Mutating a nanobody against the methyltransferase RsmD

A tyrosine on a strand near the C-terminus marks this site on the bacterial 16S rRNA (guanine(966)-N(2))-methyltransferase RsmD, with loops and a short stretch of helix nearby. The binder is a nanobody, and both chains are numbered sequentially. Every structure and binding outcome here is a computer prediction, and none is measured.

Target sequence: MRIVGGIYRGKRLKIGRDLEVQPTKNRVREALFDILKDIKEGTFLDLYAGLGTIGLEALSRGAKEVVFVEKREECVKIIEKNLNELGIKRKAKIYCLPAEEALTILSKNGKKFKFIFLDPPYAIILEKLKEILEMIGRHQFLIHGGTLILEHQRAKNIPRIIAPFYLYKQKEYGKSVLSFYKKSAD

Starting nanobody: QVQLQESGGGLVQAGGSLRLSCAVSGSTITFDIMDWYRQAPGKQRELVASLILGKSTIYADSVKGRFTITRDNAKNTVYLQMNSLKPEDTAVYYCHALYLPEDDIGDPKHYWGQGTQVTVSS

In silico complex, binder last:
């Protein structure tokens, strides 16, 4: 597992031996960031971060700040270790919390993001996913012109509209799909 | 050509009510989303309310419980009922519609009204 672009390109990331975590593959991360524009100086939310490989890639490509949200403490420790080894801990904030609790805290802080990435567990039910996206919309976490990206299984029926977001692009990478949402007014 | 026309704005005292209307003309298109946005002087445009046709509504936290978005299909009009108005609700209110053609996921059609001023005096 390695950073595929930006100023840390080629750096190997620690991934832990005993974790049941499937980090986003190098191929998928490269494709995602080829699609995304204007990463530089943008603020990034890595929700359901896992090992944080998406957020770490964003930092390498010039993101101003990345907020990582991951409830599993062992994954958070790996994110911290990688941030320390890259010397970029000051550009990151980590919430070791369930997504809903972290979003509640972030809303009170008035945080806004240009990019929001979600890689929820494959077992997440659609109703729960809708609740999370609606919460993101109600608190207006995504700025105008921002992009929300959902990684999910190819077989999962993802609605074209989850207010206030609409699906404008999908890309398939093996069994995984990246779904790209914009705000309805964008 | 599709046009959205807002009406119902004006001057109102704090605690009062207004109903904004957004009349759709030039098409019988069923939109996927109808929104109200507002913009106060010197501030960025913010979402007020969003309606998915026949399903659900989303409200900004600042207006939840006070504002209601509804649709009258017969008049092809969307409304924003604004109750318990506060001076901080003062803004230009914009109607927005989104249409997603079924055969082209990457070609959303966006429509905006010209805006209607709402002024809430203390």
């Amino acid at each position: 597992m390695r950073i595929v672009g930006g100023i840390y390109r080629g750096k190997r990331l620690k991934i832990g031996r005993d974790l049941e975590v499937q980090p986003t593959k190098n191929r998928v991360r490269e494709a995602l960031f080829d699609i995304l524009k204007d990463i530089k100086e943008g603020t990034f939310l890595d929700l359901y971060a896992g090992l944080g490989t998406i957020g770490l890639e964003a930092l390498s490509r010039g993101a101003k700040e990345v907020v990582f949200v991951e409830k599993r403490e062992e994954c958070v420790k790996i994110i911290e270790k990688n941030l320390n080894e890259l010397g970029i801990k000051r550009k990151a904030k980590i919430y070791c919390l369930p997504a809903e609790e972290a979003l509640t805290i972030l809303s009170k802080n008035g945080k806004k993001f240009k990019f929001i990435f979600l890689d929820p567990p494959y077992a997440i039910i659609l109703e729960k996913l809708k609740e999370i996206l609606e919460m993101i919309g109600r608190h207006q976490f995504l700025i105008h012109g921002g992009t929300l990206i959902l990684e999910h299984q190819r077989a999962k029926n993802i609605p074209r509209i989850i207010a206030p977001f609409y699906l404008y692009k999908q890309k398939e990478y093996g069994k995984s799909v990246l779904s790209f949402y914009k705000k309805s007014a964008d | 050509q599709v046009q959205l026309q807002e009406s119902g704005g004006g001057l109102v005292q704090a605690g009062g009510s207004l109903r904004l209307s957004c009349a759709v003309s030039g098409s019988t298109i069923t939109f996927d989303i109808m929104d109200w946005y507002r913009q106060a002087p010197g501030k960025q445009r913010e979402l007020v309310a969003s309606l998915i046709l026949g399903k659900s509504t989303i409200y900004a936290d600042s207006v939840k419980g006070r504002f209601t978005i509804t649709r009258d299909n017969a008049k092809n009009t969307v409304y924003l009922q604004m109750n318990s108005l506060k001076p901080e609700d003062t803004a230009v209110y914009y109607c927005h519609a989104l249409y997603l053609p079924e055969d082209d996921i990457g070609d959303p059609k966006h429509y905006w009204g010209q805006g209607t001023q709402v002024t809430v005096s203390s």

That tyrosine is target Y166. Each step mutates the working design, meaning the best nanobody so far, and is judged against it.

Step 1. Q: If the working design acquires S56T, which way would binding move? A: Downward, the prediction says. Binder S56, in CDR2, has no steady contact with the target, and the threonine variant cannot be placed with confidence. The contacts do not explain why an added methyl group should hurt.

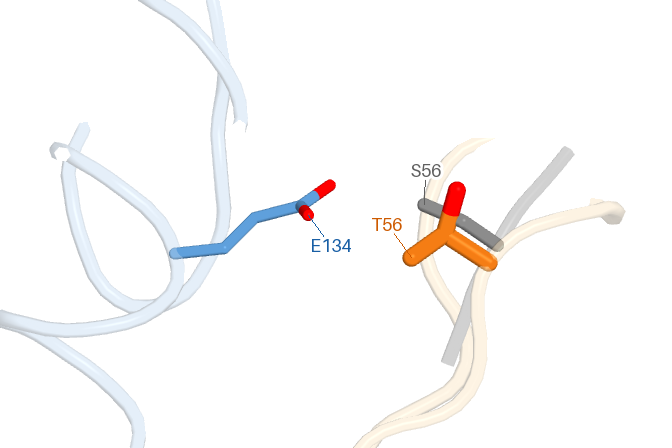
S56T near target E134, with the old side chain gray, the new one orange and target residues blue, as in all the close-ups. These views use one predicted model apiece and draw its polar contacts as dashes; only those that persist from model to model count as bonds in the text.

Step 2. Q: In what direction, if any, would D32M move binding? A: Downward, as modelled. Binder D32, in CDR1, rests against target I161. Methionine might seem a natural partner for isoleucine, yet it yields no reliable pose. The short, charged aspartate may suit the loop in ways this contact does not reveal.

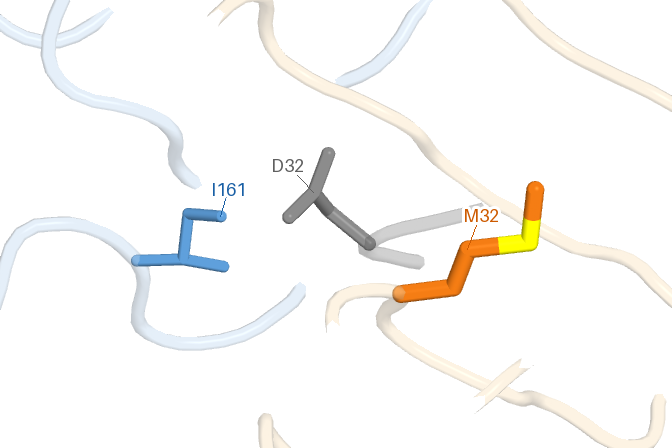
D32M beside target I161.

Step 3. Q: Is the variant with I58V and L98K worth synthesizing for tighter binding? A: No, it is predicted to bind worse. Binder I58, in CDR2, lies against target E134, R138 and A163, while binder L98, in CDR3, meets target Y166 and S184. The variant's placement is uncertain. Valine's shorter reach or lysine's charge could be responsible, and this step cannot separate them.

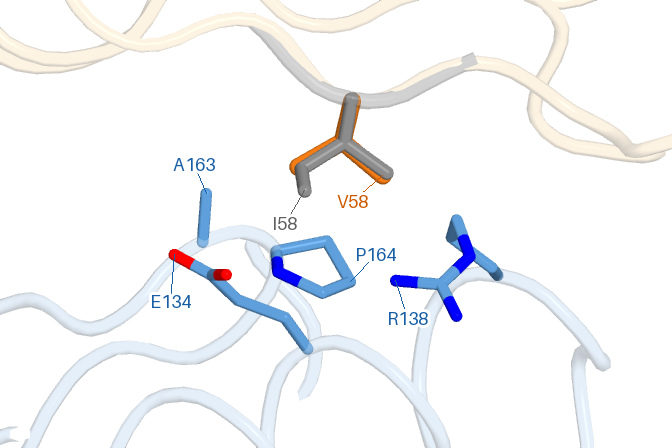
I58V, laid onto the earlier design's pose, with target E134, R138, A163 and P164.

Step 4. Q: True or false: D32S with L98Q would boost affinity. A: False; predicted affinity goes down. Binder D32 touches target I161 and binder L98 touches target Y166 and S184, but no trustworthy arrangement emerges once both change. A polar amide may be a poor substitute for leucine beside an aromatic ring, though the serine could equally be at fault.

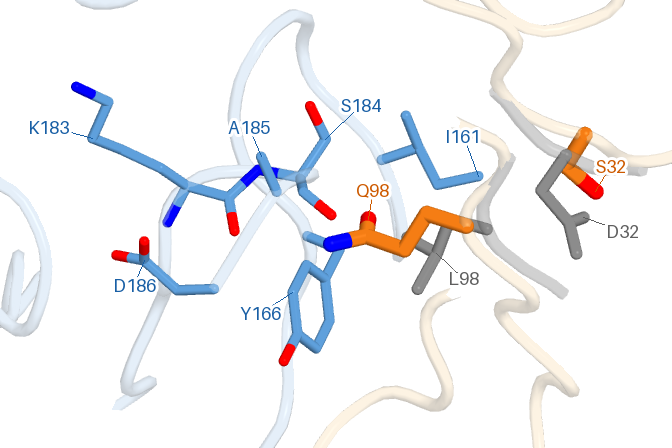
L98Q and D32S, laid onto the earlier design's pose, with target I161, Y166 and S184.

Step 5. Q: For the variant with L100N and I105D, what is the direction of any change in binding? A: Downward: computed binding deteriorates. In CDR3, binder L100 sits against target I161 and Y166, and binder I105 against target L167. The variant finds no convincing fit, plausibly because polar groups pay to shed water and gain little from these hydrophobic partners.

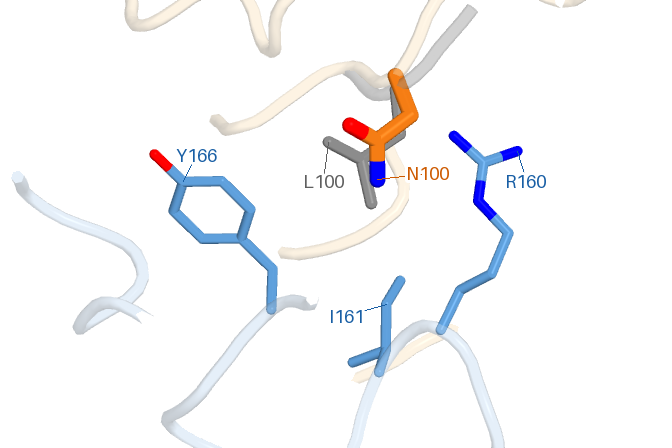
L100N, laid onto the earlier design's pose, with target R160, I161 and Y166.

Step 6. Q: Suppose the working design takes on L100R; where does binding go? A: Downward, most likely, according to the model. This mutation alone replaces the leucine touching target I161 and Y166, and the binding geometry becomes unclear. Arginine can stack on tyrosine, but this spot seems to prefer a compact nonpolar group, and nearby target R160 might repel it.

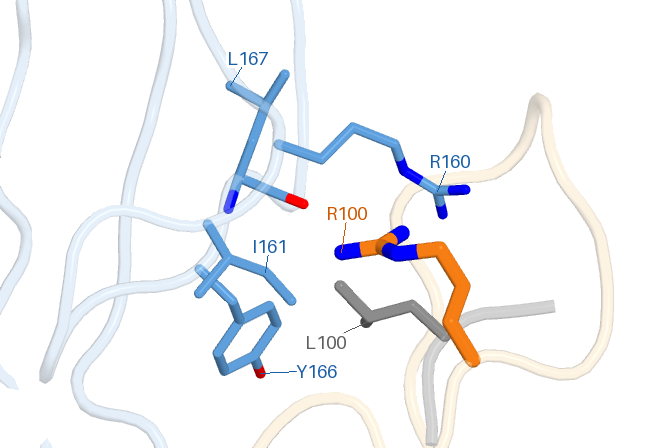
L100R, laid onto the earlier design's pose, with target R160, I161, Y166 and L167.

Step 7. Q: Which way, if at all, would H96R shift binding? A: Downward, by prediction. Binder H96, in CDR3, hydrogen bonds to the backbone of target S184 and nestles against S184 and A185. With arginine the model settles on no dependable pose. A long, flexible side chain may fit poorly where a compact ring sits.

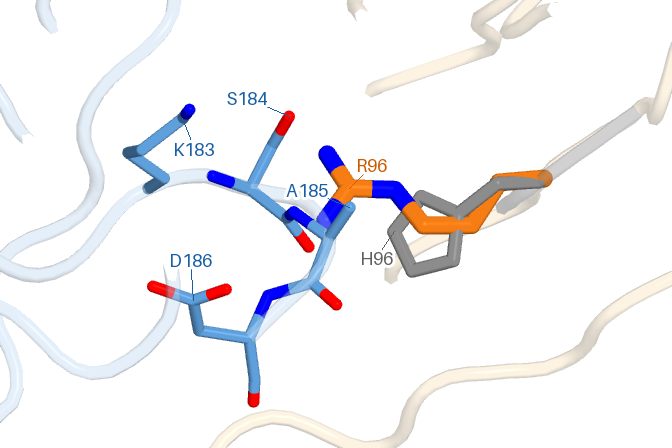
H96R, laid onto the earlier design's pose, with target K183, S184, A185 and D186.

Step 8. Q: Is the I58G variant worth making if the goal is tighter binding? A: No, its computed binding is worse. Binder I58 spans target E134 and R138 on the helix and A163 on a loop. Glycine has no side chain to fill that space and adds backbone flexibility, either of which could explain the loss of a clear pose.

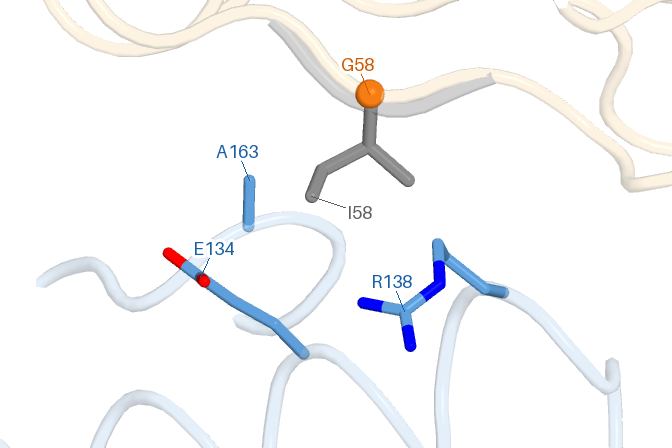
I58G, laid onto the earlier design's pose, with target E134, R138 and A163.

Step 9. Q: True or false: Y59E with H96F would raise affinity. A: False; predicted affinity stays about level, and the working design is kept. Binder Y59, in CDR2, only grazes target R138, while binder H96 bonds to the backbone of target S184. Phenylalanine cannot make that bond, so perhaps its ring is enough, or the glutamate compensates. The variant's pose is too doubtful to decide.

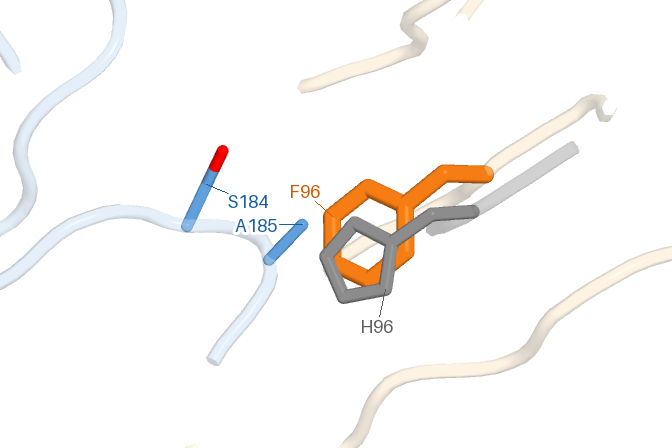
H96F with target S184 and A185.

Step 10. Q: How does binding change, if at all, in the H96Q variant? A: It deteriorates in the model. Glutamine could in principle copy the histidine's hydrogen bond to target S184, but no firm pose results. Together with steps 7 and 9, this suggests that a flat ring by target S184 and A185 matters more than a hydrogen bond donor alone.

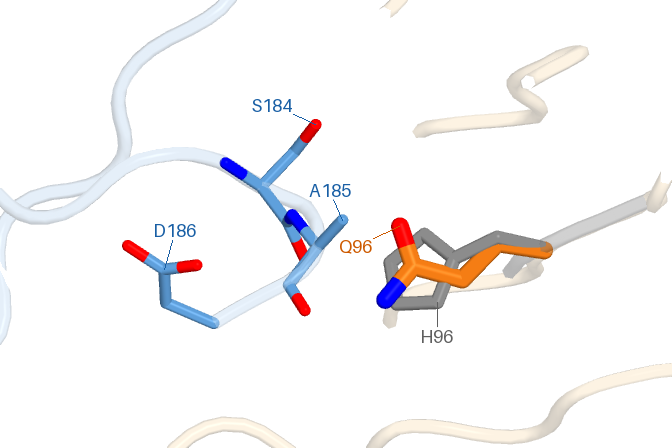
H96Q, laid onto the earlier design's pose, with target S184, A185 and D186.

Step 11. Q: Were the working design to gain I33L, which way would binding move? A: Upward, the model expects, and the mutation is carried forward. Binder I33, in CDR1, contacts target I161 and S184; leucine keeps both and also reaches target A163. Binder framework residue Y37 gains a hydrogen bond to target S184, while binder L98 loses touch with that serine. Branching farther from the backbone probably lets the side chain fit this largely nonpolar patch better.

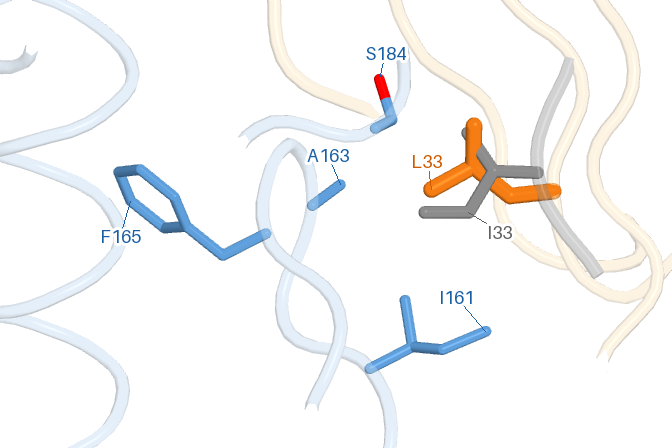
I33L with target I161, A163, F165 and S184.

Step 12. Q: In what direction, if any, would I52P move binding? A: Upward, as computed, so it joins I33L in the working design. Binder I52, in CDR2, now lies along target I161, I162 and A163, whereas proline touches only A163. Lost contact does not explain a gain. Proline restricts the backbone and may hold CDR2 in a favorable shape.

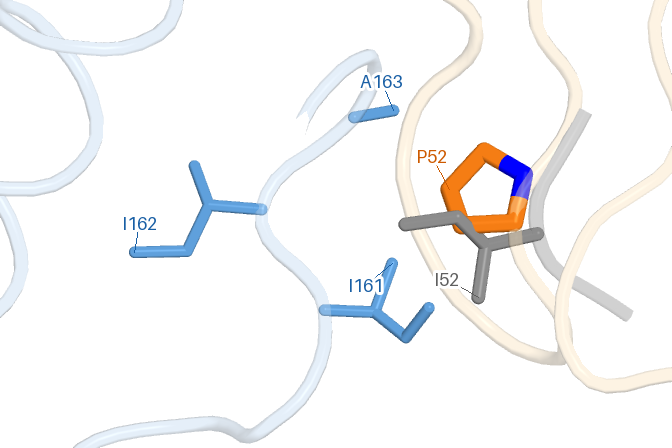
I52P with target I161, I162 and A163.

Step 13. Q: On this updated working design, is the pair L100N and I105D worth synthesizing? A: No, it is predicted to bind far worse. Binder L100 now contacts target R160 as well as I161 and Y166, and binder I105 still meets target L167. As in step 5, the variant has no credible pose. The changes in CDR1 and CDR2 apparently cannot make up for losing this hydrophobic pair.

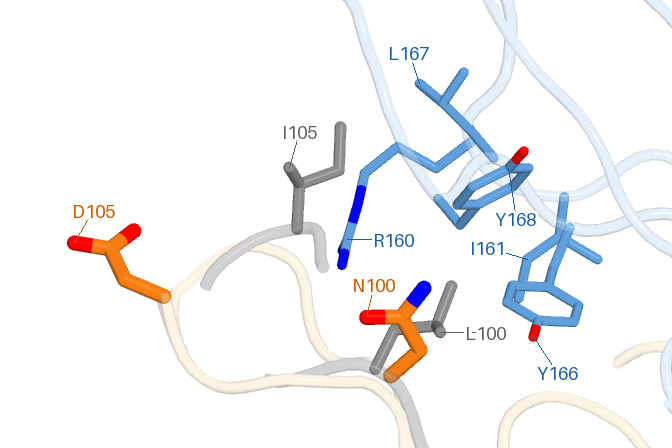
L100N and I105D with target R160, I161, Y166, L167 and Y168.

Step 14. Q: True or false: L98N would strengthen binding. A: False; modelled affinity falls sharply. Binder L98 now touches only target Y166, yet replacing it with the similarly sized, polar asparagine leaves the pose unresolved. This single mutation suggests that the tyrosine needs a nonpolar neighbor here, consistent with the lysine and glutamine variants in steps 3 and 4.

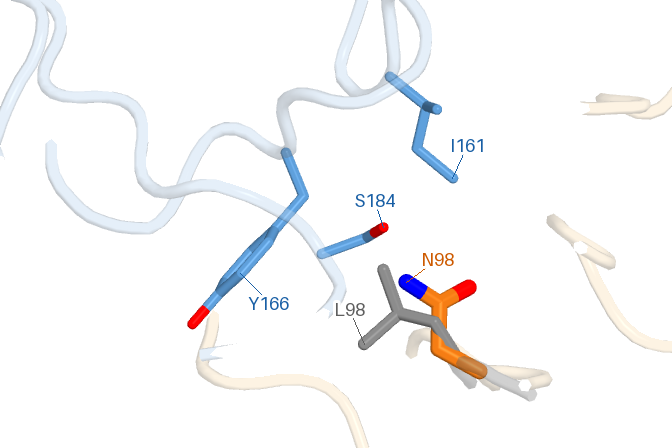
L98N with target I161, Y166 and S184.

Step 15. Q: For the variant with K55G and I58N, which way does binding change, if at all? A: Upward: predicted binding improves, and both mutations enter the working design. Binder position 55, in CDR2, has no steady target contact before or after. Where binder I58 only packs, N58 hydrogen bonds to the backbone of target E134, R138 and A163, while lying against R138, A163 and P164. An amide suits exposed backbone, offering bonds that valine and glycine side chains cannot. It is the likelier cause, but K55G may also help by letting the loop adjust.

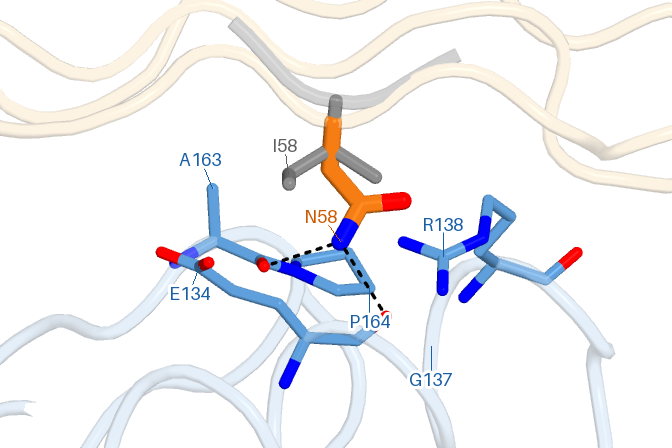
I58N with target E134, G137, R138, A163 and P164.

Step 16. Q: If the working design acquires S50Y and L100I, where would binding go? A: Far downward, by prediction. Binder S50, in CDR2, sits against target P164, and binder L100 against target R160, I161 and Y166. The variant cannot be positioned reliably. Tyrosine may crowd the proline, or isoleucine's different branching may spoil the CDR3 fit; neither is tested alone.

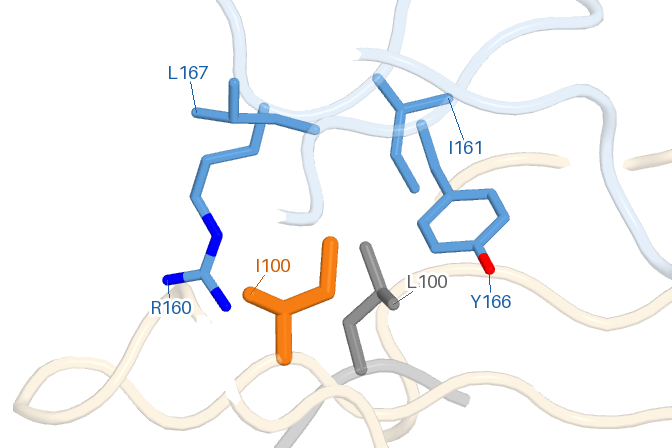
L100I with target R160, I161, Y166 and L167.

The best design overall carries I33L, I52P, K55G and I58N. It is predicted to bind far better than the starting nanobody, with a confidently modelled interface.

Final nanobody: QVQLQESGGGLVQAGGSLRLSCAVSGSTITFDLMDWYRQAPGKQRELVASLPLGGSTNYADSVKGRFTITRDNAKNTVYLQMNSLKPEDTAVYYCHALYLPEDDIGDPKHYWGQGTQVTVSS

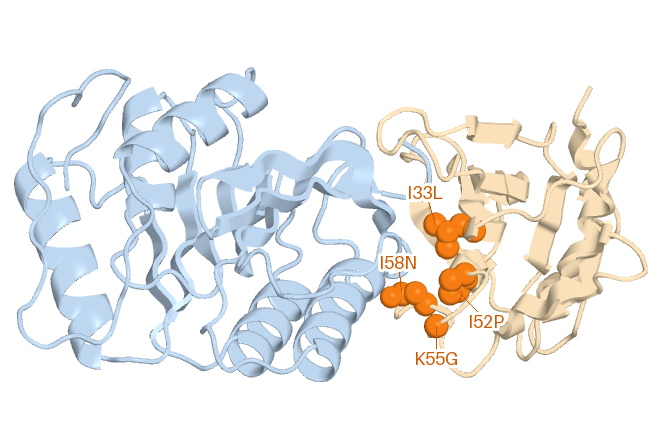
The whole final complex, with the target pale blue, the binder pale orange and side chains that differ from the start as orange spheres.

The predictions favor hydrophobic cover over target I161, Y166 and L167, supplied by binder L98, L100 and I105, though I105 is never mutated alone. Along the target loop from I161 to A163, they favor leucine at binder position 33, proline at 52 and the original aspartate at 32. Where the target helix meets that loop, they favor an amide at binder position 58 that bonds to backbone, here accompanied by glycine at 55.

The target's tail, S184 to D186, takes hydrogen bonds from binder D35, Y37, H96 and H110, and a ring appears preferable at 96. Binder D61 forms a salt bridge with target R138. Of these polar positions, only 96 is tested.

The predictions argue against polar or charged side chains at binder positions 98 and 100, long flexible ones at 96, glycine at 58, methionine at 32 and threonine at 56. Bulk at binder position 50 is also suspect, though that evidence comes from a paired mutation.